# Swaps in a nanobody against the biofilm growth-associated repressor

The target, the biofilm growth-associated repressor from Pseudomonadota: METPAIQETDYNLDAMRGAAYKASSLLKAMGNADRLMLLCQLSQGEHCVSDLEQKVGIGQPTLSQQLGVLREEMLVATRRDGKQIYYRVASAPVLAVLQVLYAQFCAPRPLFNDEAD

The starting nanobody (both chains numbered sequentially): QWQLVESGGGLVQAGGSLRLSCTASGRITVLLSAGWYRQTAGNEREWVAYIKANGDTKYADSVKGRFTISRDNAKNTVYLQMNSLKPEDTAVYYCAARALRLTEYTIKETDPSWGQGTPVTVSS

Co-folded model of the target and the binder:
Amino acid sequence: METPAIQETDYNLDAMRGAAYKASSLLKAMGNADRLMLLCQLSQGEHCVSDLEQKVGIGQPTLSQQLGVLREEMLVATRRDGKQIYYRVASAPVLAVLQVLYAQFCAPRPLFNDEAD
Amino acid sequence: QWQLVESGGGLVQAGGSLRLSCTASGRITVLLSAGWYRQTAGNEREWVAYIKANGDTKYADSVKGRFTISRDNAKNTVYLQMNSLKPEDTAVYYCAARALRLTEYTIKETDPSWGQGTPVTVSS
Repeated sequence: METPAIQETDYNLDAMRGAAYKASSLLKAMGNADRLMLLCQLSQGEHCVSDLEQKVGIGQPTLSQQLGVLREEMLVATRRDGKQIYYRVASAPVLAVLQVLYAQFCAPRPLFNDEAD
Repeated sequence: QWQLVESGGGLVQAGGSLRLSCTASGRITVLLSAGWYRQTAGNEREWVAYIKANGDTKYADSVKGRFTISRDNAKNTVYLQMNSLKPEDTAVYYCAARALRLTEYTIKETDPSWGQGTPVTVSS
């Protein structure tokens, strides 16, 4: 079987550089422990700010600053419901990366109560 | 919905080897923790081995040094290599696992699921 060769000009290199830039920006936005914890919590469903503060343990003003970074990078989106602002994940690539990180670094629940431990 | 399917069981003489496989399929994206259990008639299922998604393993004392659990994450498959088999290893072997699945823009961890079992008989 003949292996296809990439014989395109600098156009393919420019496309690769563009993709690397986008991926790097996403990884930089995720590359903070507080923001990762927020994204992990938000991957379970949307949350208002006070709920995030309580569940993740990040206080103000840090919580607002980290949510701002995530929103500016379009990794999360907001909706208003009365006086509450709810955050949710808005990036499919974020979910794909989070699944890998969760599987590799987190200790998921035991299969059953007394298994292995 | 998703499911686990075991394979590789059979009849083998004492001292022999078998390799069991457990493959996940269905509406999941990532297989998390997984384990092998075994059961003889009239008894509760006995834990045999456990593997985390990152590859960390643990074994029951009765199988340490003889059994090896491993995984192939690309295939969502977990293996149990059973060497130096003894008649007391005769049982129906079950795999169990948890997994992740995507629902829109959320990640959900499943409840544990069991396979239907694969019988192993070790004769003297």

All structures and binding effects here were computed, and none was checked by experiment.

## 1. L32F, K58R and L100Y

With L32F, K58R and L100Y, the design ranked far worse than the start. The binder's L32 in CDR1 and L100 in CDR3 had both rested against target Y102, while K58 in CDR2 met target A116. Bulkier rings may have crowded Y102, but the variant could not be placed reliably enough to tell.

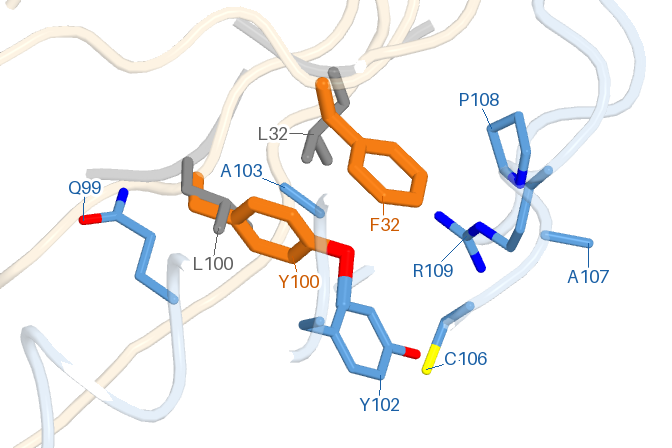
L32F and L100Y near target Q99, Y102 and P108, with old side chains gray, new ones orange and target residues blue. In every panel, a dashed line is a polar contact in that particular model; the description keeps to bonds found in a majority of the models.

## 2. A53L and A97I

Pairing A53L with A97I also scored far below the start. In CDR2, A53 had sat against target A103, and A97 in CDR3 had only grazed target L111. Either site might lack room for a branched side chain, though no dependable complex emerged to show it.

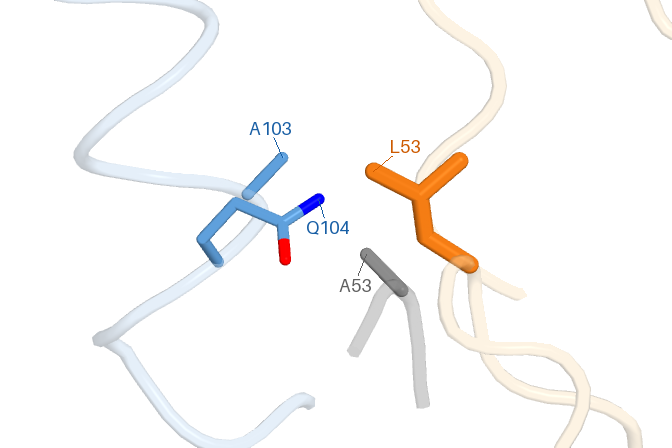
A53L beside target A103 and Q104.

## 3. T29V and P112L

T29V and P112L sent computed binding sharply down from the start. The binder's T29, in CDR1, had hydrogen-bonded to target Q99, and its P112, in CDR3, had leaned on target F112. Valine lacks threonine's hydroxyl and leucine lacks proline's backbone restraint. Either loss could have mattered, but the new geometry was uncertain.

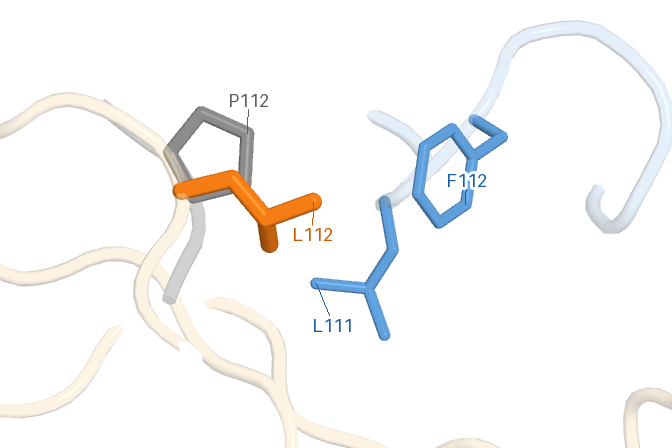
The binder's P112L beside target L111 and F112.

## 4. T29G and V30L

The CDR1 swaps T29G and V30L ranked about level with the start and were not kept. Glycine gave up the hydrogen bond to target Q99, but L30 bonded to that residue through its backbone and also reached target V100. Gains and losses plausibly cancelled.

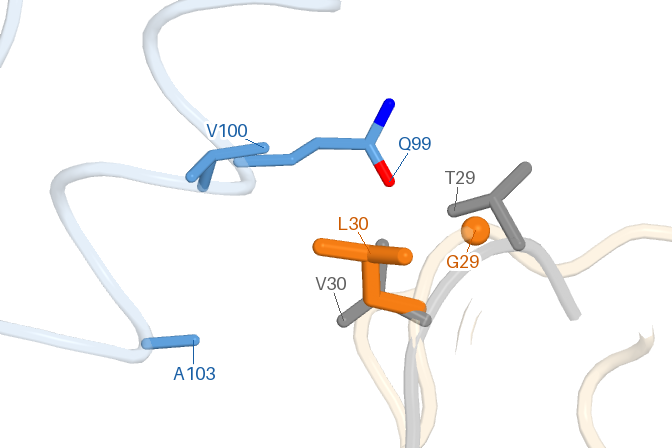
T29G and V30L near target Q99, V100 and A103.

## 5. A96I and I107Y

The modelled interface deteriorated when A96I and I107Y were introduced into the starting CDR3. The binder's A96 had touched target F112, and I107 had nestled among target S43, L95, L98 and Q99, its backbone bonded to S43 and Q44. Tyrosine may have been too large or polar there, although the variant's placement was too doubtful to separate the swaps.

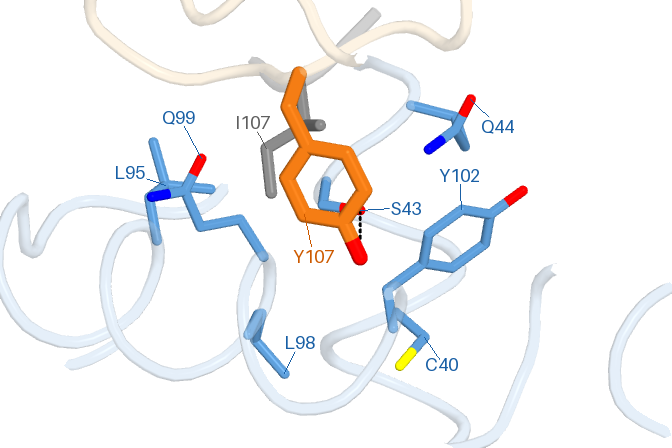
I107Y among target S43, Q44, L95, L98 and Q99.

## 6. N54E and K58R

Changing CDR2 with N54E and K58R gave a design that ranked worse than the start. N54 had lain against target Q104, which glutamate only brushed. Arginine lost the lysine's contact with target A116 and scarcely reached E115. Neither formed a salt bridge, so contact was apparently surrendered for little return.

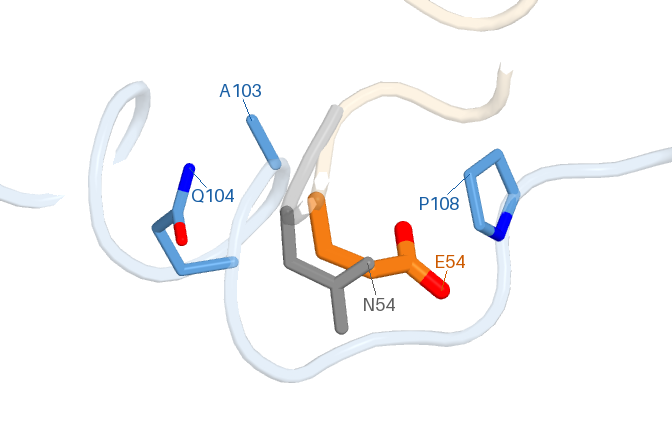
N54E near target A103, Q104 and P108.

## 7. L32G and E109K

L32G with E109K scored far below the start. The binder's L32 had covered target Y102, A103 and P108, and E109 in CDR3 had hydrogen-bonded to Y102. No trustworthy arrangement was found, but glycine would remove that nonpolar cover, and lysine would bring positive charge near target R109.

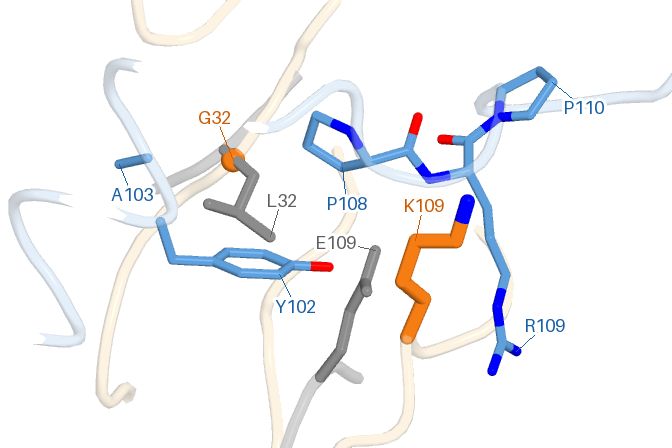
L32G and E109K laid onto the earlier design's pose, near target Y102, P108 and R109.

## 8. T106H and P112M

Computed binding went down from the start with the CDR3 swaps T106H and P112M. Histidine kept threonine's contacts with target S43 and Q44 and added G45. Methionine met target L111 instead of F112, and the binder's A96 lost F112 too. Loosening the hold on that aromatic ring may have outweighed the added contact.

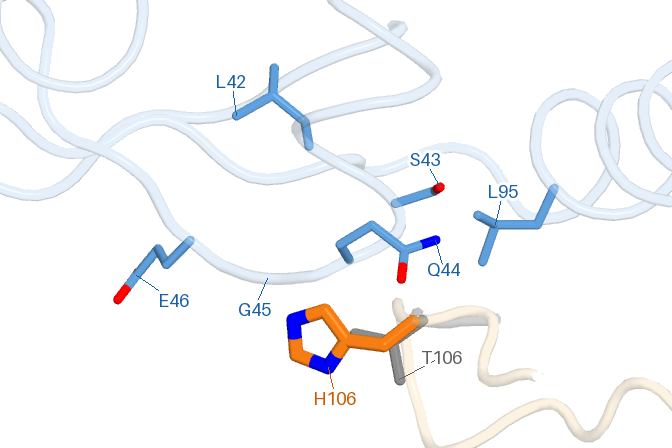
T106H beside target S43, Q44 and G45.

## 9. I107L and P112M

Combining I107L with P112M likewise ranked worse than the start. L107 preserved the backbone bonds to target S43 and Q44 and still met L98 and Q99, but drew away from L95. The binder's M112 and A96 again missed target F112. That repetition cast suspicion on methionine, though it was never tested alone.

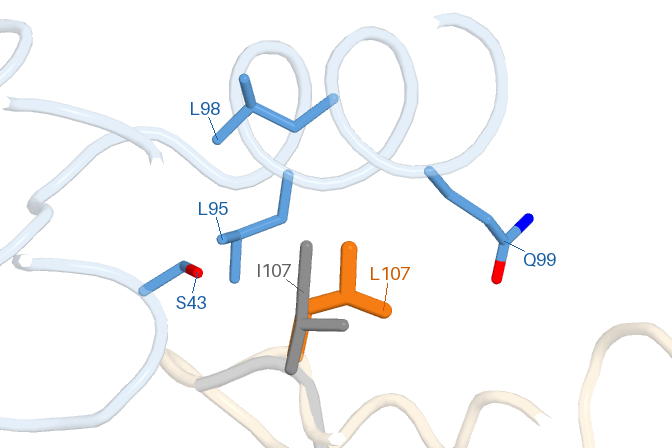
I107L among target S43, L95, L98 and Q99.

## 10. S33I and Y105N

With S33I and Y105N the modelled interface improved, making this the best design so far. In CDR1, serine had hardly reached the target, whereas isoleucine settled against target P108 and L111, a suitably nonpolar surface. In CDR3, asparagine traded tyrosine's broad contact with target V89 to A92 and L95 for a hydrogen bond to the V89 backbone. Either swap could have supplied the gain, and both were carried forward.

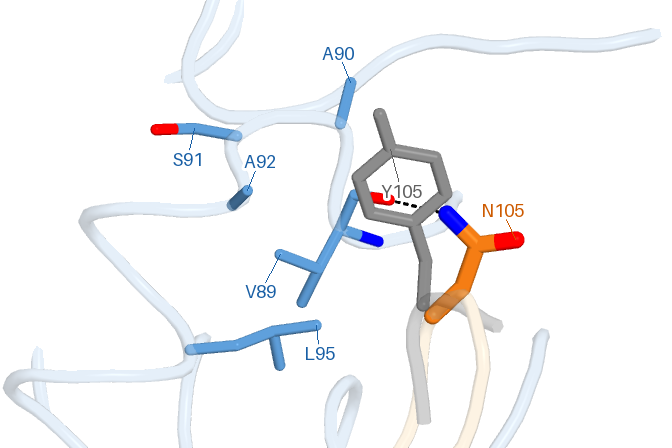
Y105N beside target V89 to A92 and L95.

## 11. N54G, T106G and I107F

Adding N54G, T106G and I107F scored below design 10. The glycines largely let go of target Q104 and S43, respectively. F107 kept its backbone bonds and reached target Y102 but lost L95, and the binder's N105 no longer bonded to target V89. Extra flexibility, the larger ring or both may have unsettled CDR3.

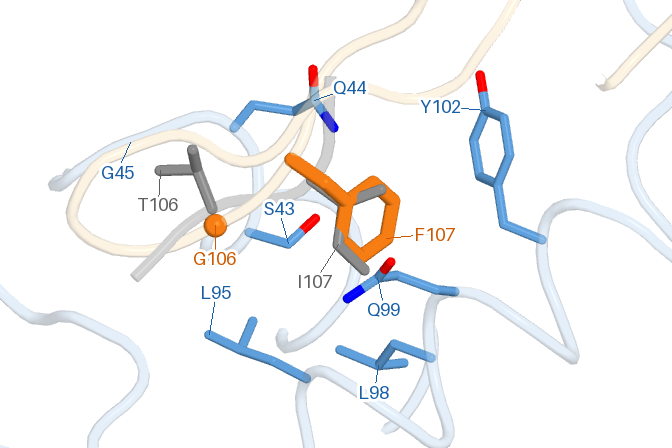
I107F and T106G near target S43, L95, L98 and Y102.

## 12. A53N, K58M and I107Y

A53N, K58M and I107Y together ranked far worse than design 10, and their contacts could not be assigned with confidence. A polar amide replaced the methyl facing target A103, while the outgoing lysine had only skimmed target A116. Every design with a ring at binder position 107 had now lost ground, suggesting limited room beside target L98, although other swaps always came along.

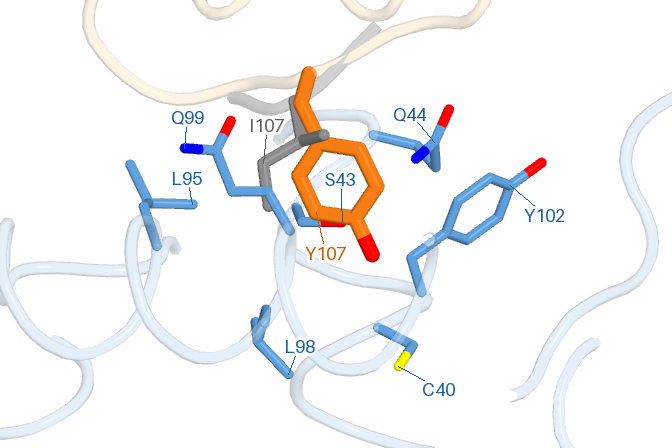
I107Y near target S43, L95, L98 and Y102.

## 13. L32Y, Y50F and L100F

Under L32Y, Y50F and L100F, computed binding fell relative to design 10. Y32 kept target P108 but lost Y102 and A103. F100 added target A103 to the leucine's contacts, and F50 in CDR2 met target D117, where tyrosine had grazed A116. Hydrogen bonds from binder E109 to target Y102 and from binder R98 to the target R109 backbone disappeared. As in design 1, rings at 32 and 100 may have disturbed the fit around Y102.

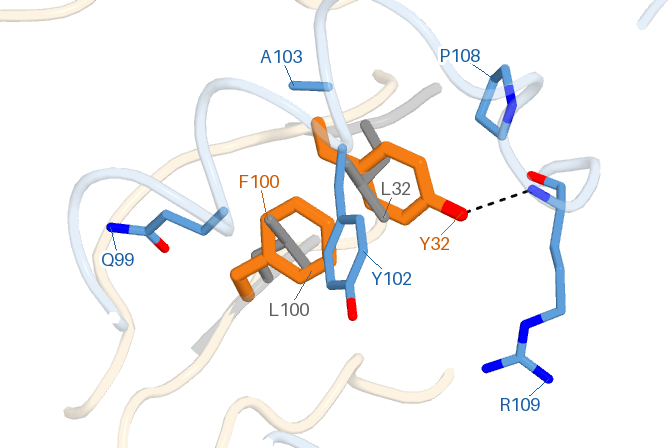
L32Y and L100F around target Q99, Y102, A103 and P108.

## 14. R98L, I107L and D111E

The CDR3 swaps R98L, I107L and D111E scored above design 10, and all were kept in the new best design so far. R98 had bonded to the target backbone at R109 and P110, but held its positive charge close to that of R109. Leucine gave up those bonds, removed the like charge and lay against target R109 and L111. The longer E111 formed a salt bridge with target R109, which aspartate had scarcely reached.

L107 again kept its backbone bonds and lost target L95. Better charge pairing around R109 seemed the likeliest explanation, though no swap was isolated.

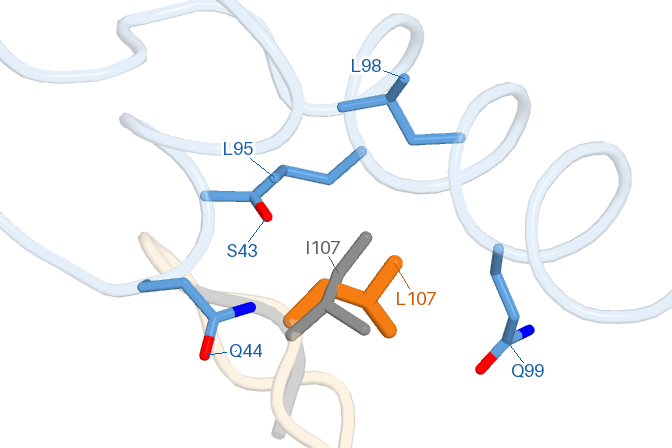
I107L among target S43, Q44, L95, L98 and Q99.

## 15. I33W and N105F

I33W and N105F made the modelled interface deteriorate severely against design 14. Isoleucine had by then been touching target P108 and F112; tryptophan kept P108 and reached P110 and L111, but lost F112. The binder's Y37 and Y50 also lost hydrogen bonds to target N113 and D114, as though the indole had displaced that loop. Binder position 105 made only glancing contact before and after, offering little explanation.

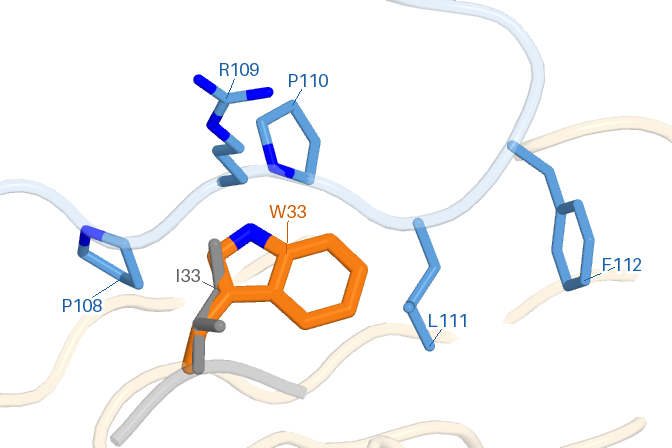
I33W beside target P108 to F112.

## 16. T29S and L102I

Computed binding went up from design 14 with T29S and L102I, and both were kept. Serine retained a hydroxyl and the hydrogen bond to target Q99. In CDR3, leucine had been touching target L95, while isoleucine met both L95 and Q99. Its different branching may have suited the helix surface, though serine could also have contributed.

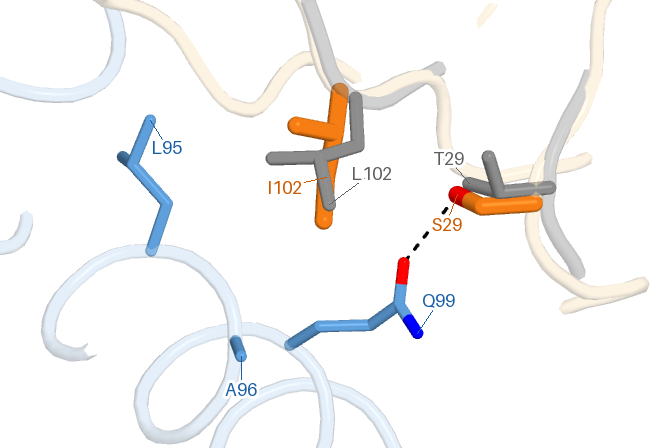
L102I and T29S near target L95, A96 and Q99.

## What the predictions favored

Design 16 was the best overall and ranked far better than the start, with a confidently modelled interface. It carried T29S, S33I, R98L, L102I, Y105N, I107L and D111E.

Its sequence: QWQLVESGGGLVQAGGSLRLSCTASGRISVLLIAGWYRQTAGNEREWVAYIKANGDTKYADSVKGRFTISRDNAKNTVYLQMNSLKPEDTAVYYCAALALRITENTLKETEPSWGQGTPVTVSS

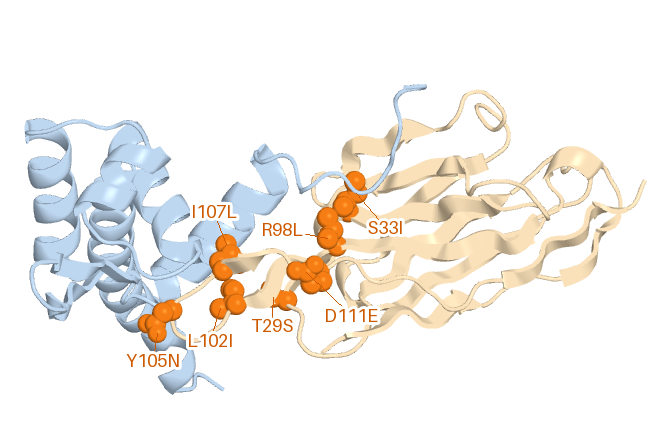
The final complex, with the target pale blue, the binder pale orange and side chains changed from the start as orange spheres.

Along the target helix from L95 to Q104, the predictions favored aliphatic side chains at binder positions 30, 32, 100, 102 and 107, with a small alanine at 53. Polar contacts framed this patch: a hydroxyl at binder position 29 for target Q99, the backbone of 107 for target S43 and Q44, and, less consistently, N105 for the backbone of target V89.

Along the target loop from P108 to D114, they favored nonpolar binder residues I33, A96, L98 and P112 around target P108, L111 and F112, with framework Y37 and W47 bonding to the loop's backbone. Charges were complementary, with binder E109 and E111 facing target R109, and binder K58, aided by the Y50 hydrogen bond, facing target D114.

Since swaps always came in groups, the things to avoid remained inferences: aromatic rings at binder positions 32, 33, 100 and 107, larger residues at 53, replacing the proline at 112, and positive charge near target R109.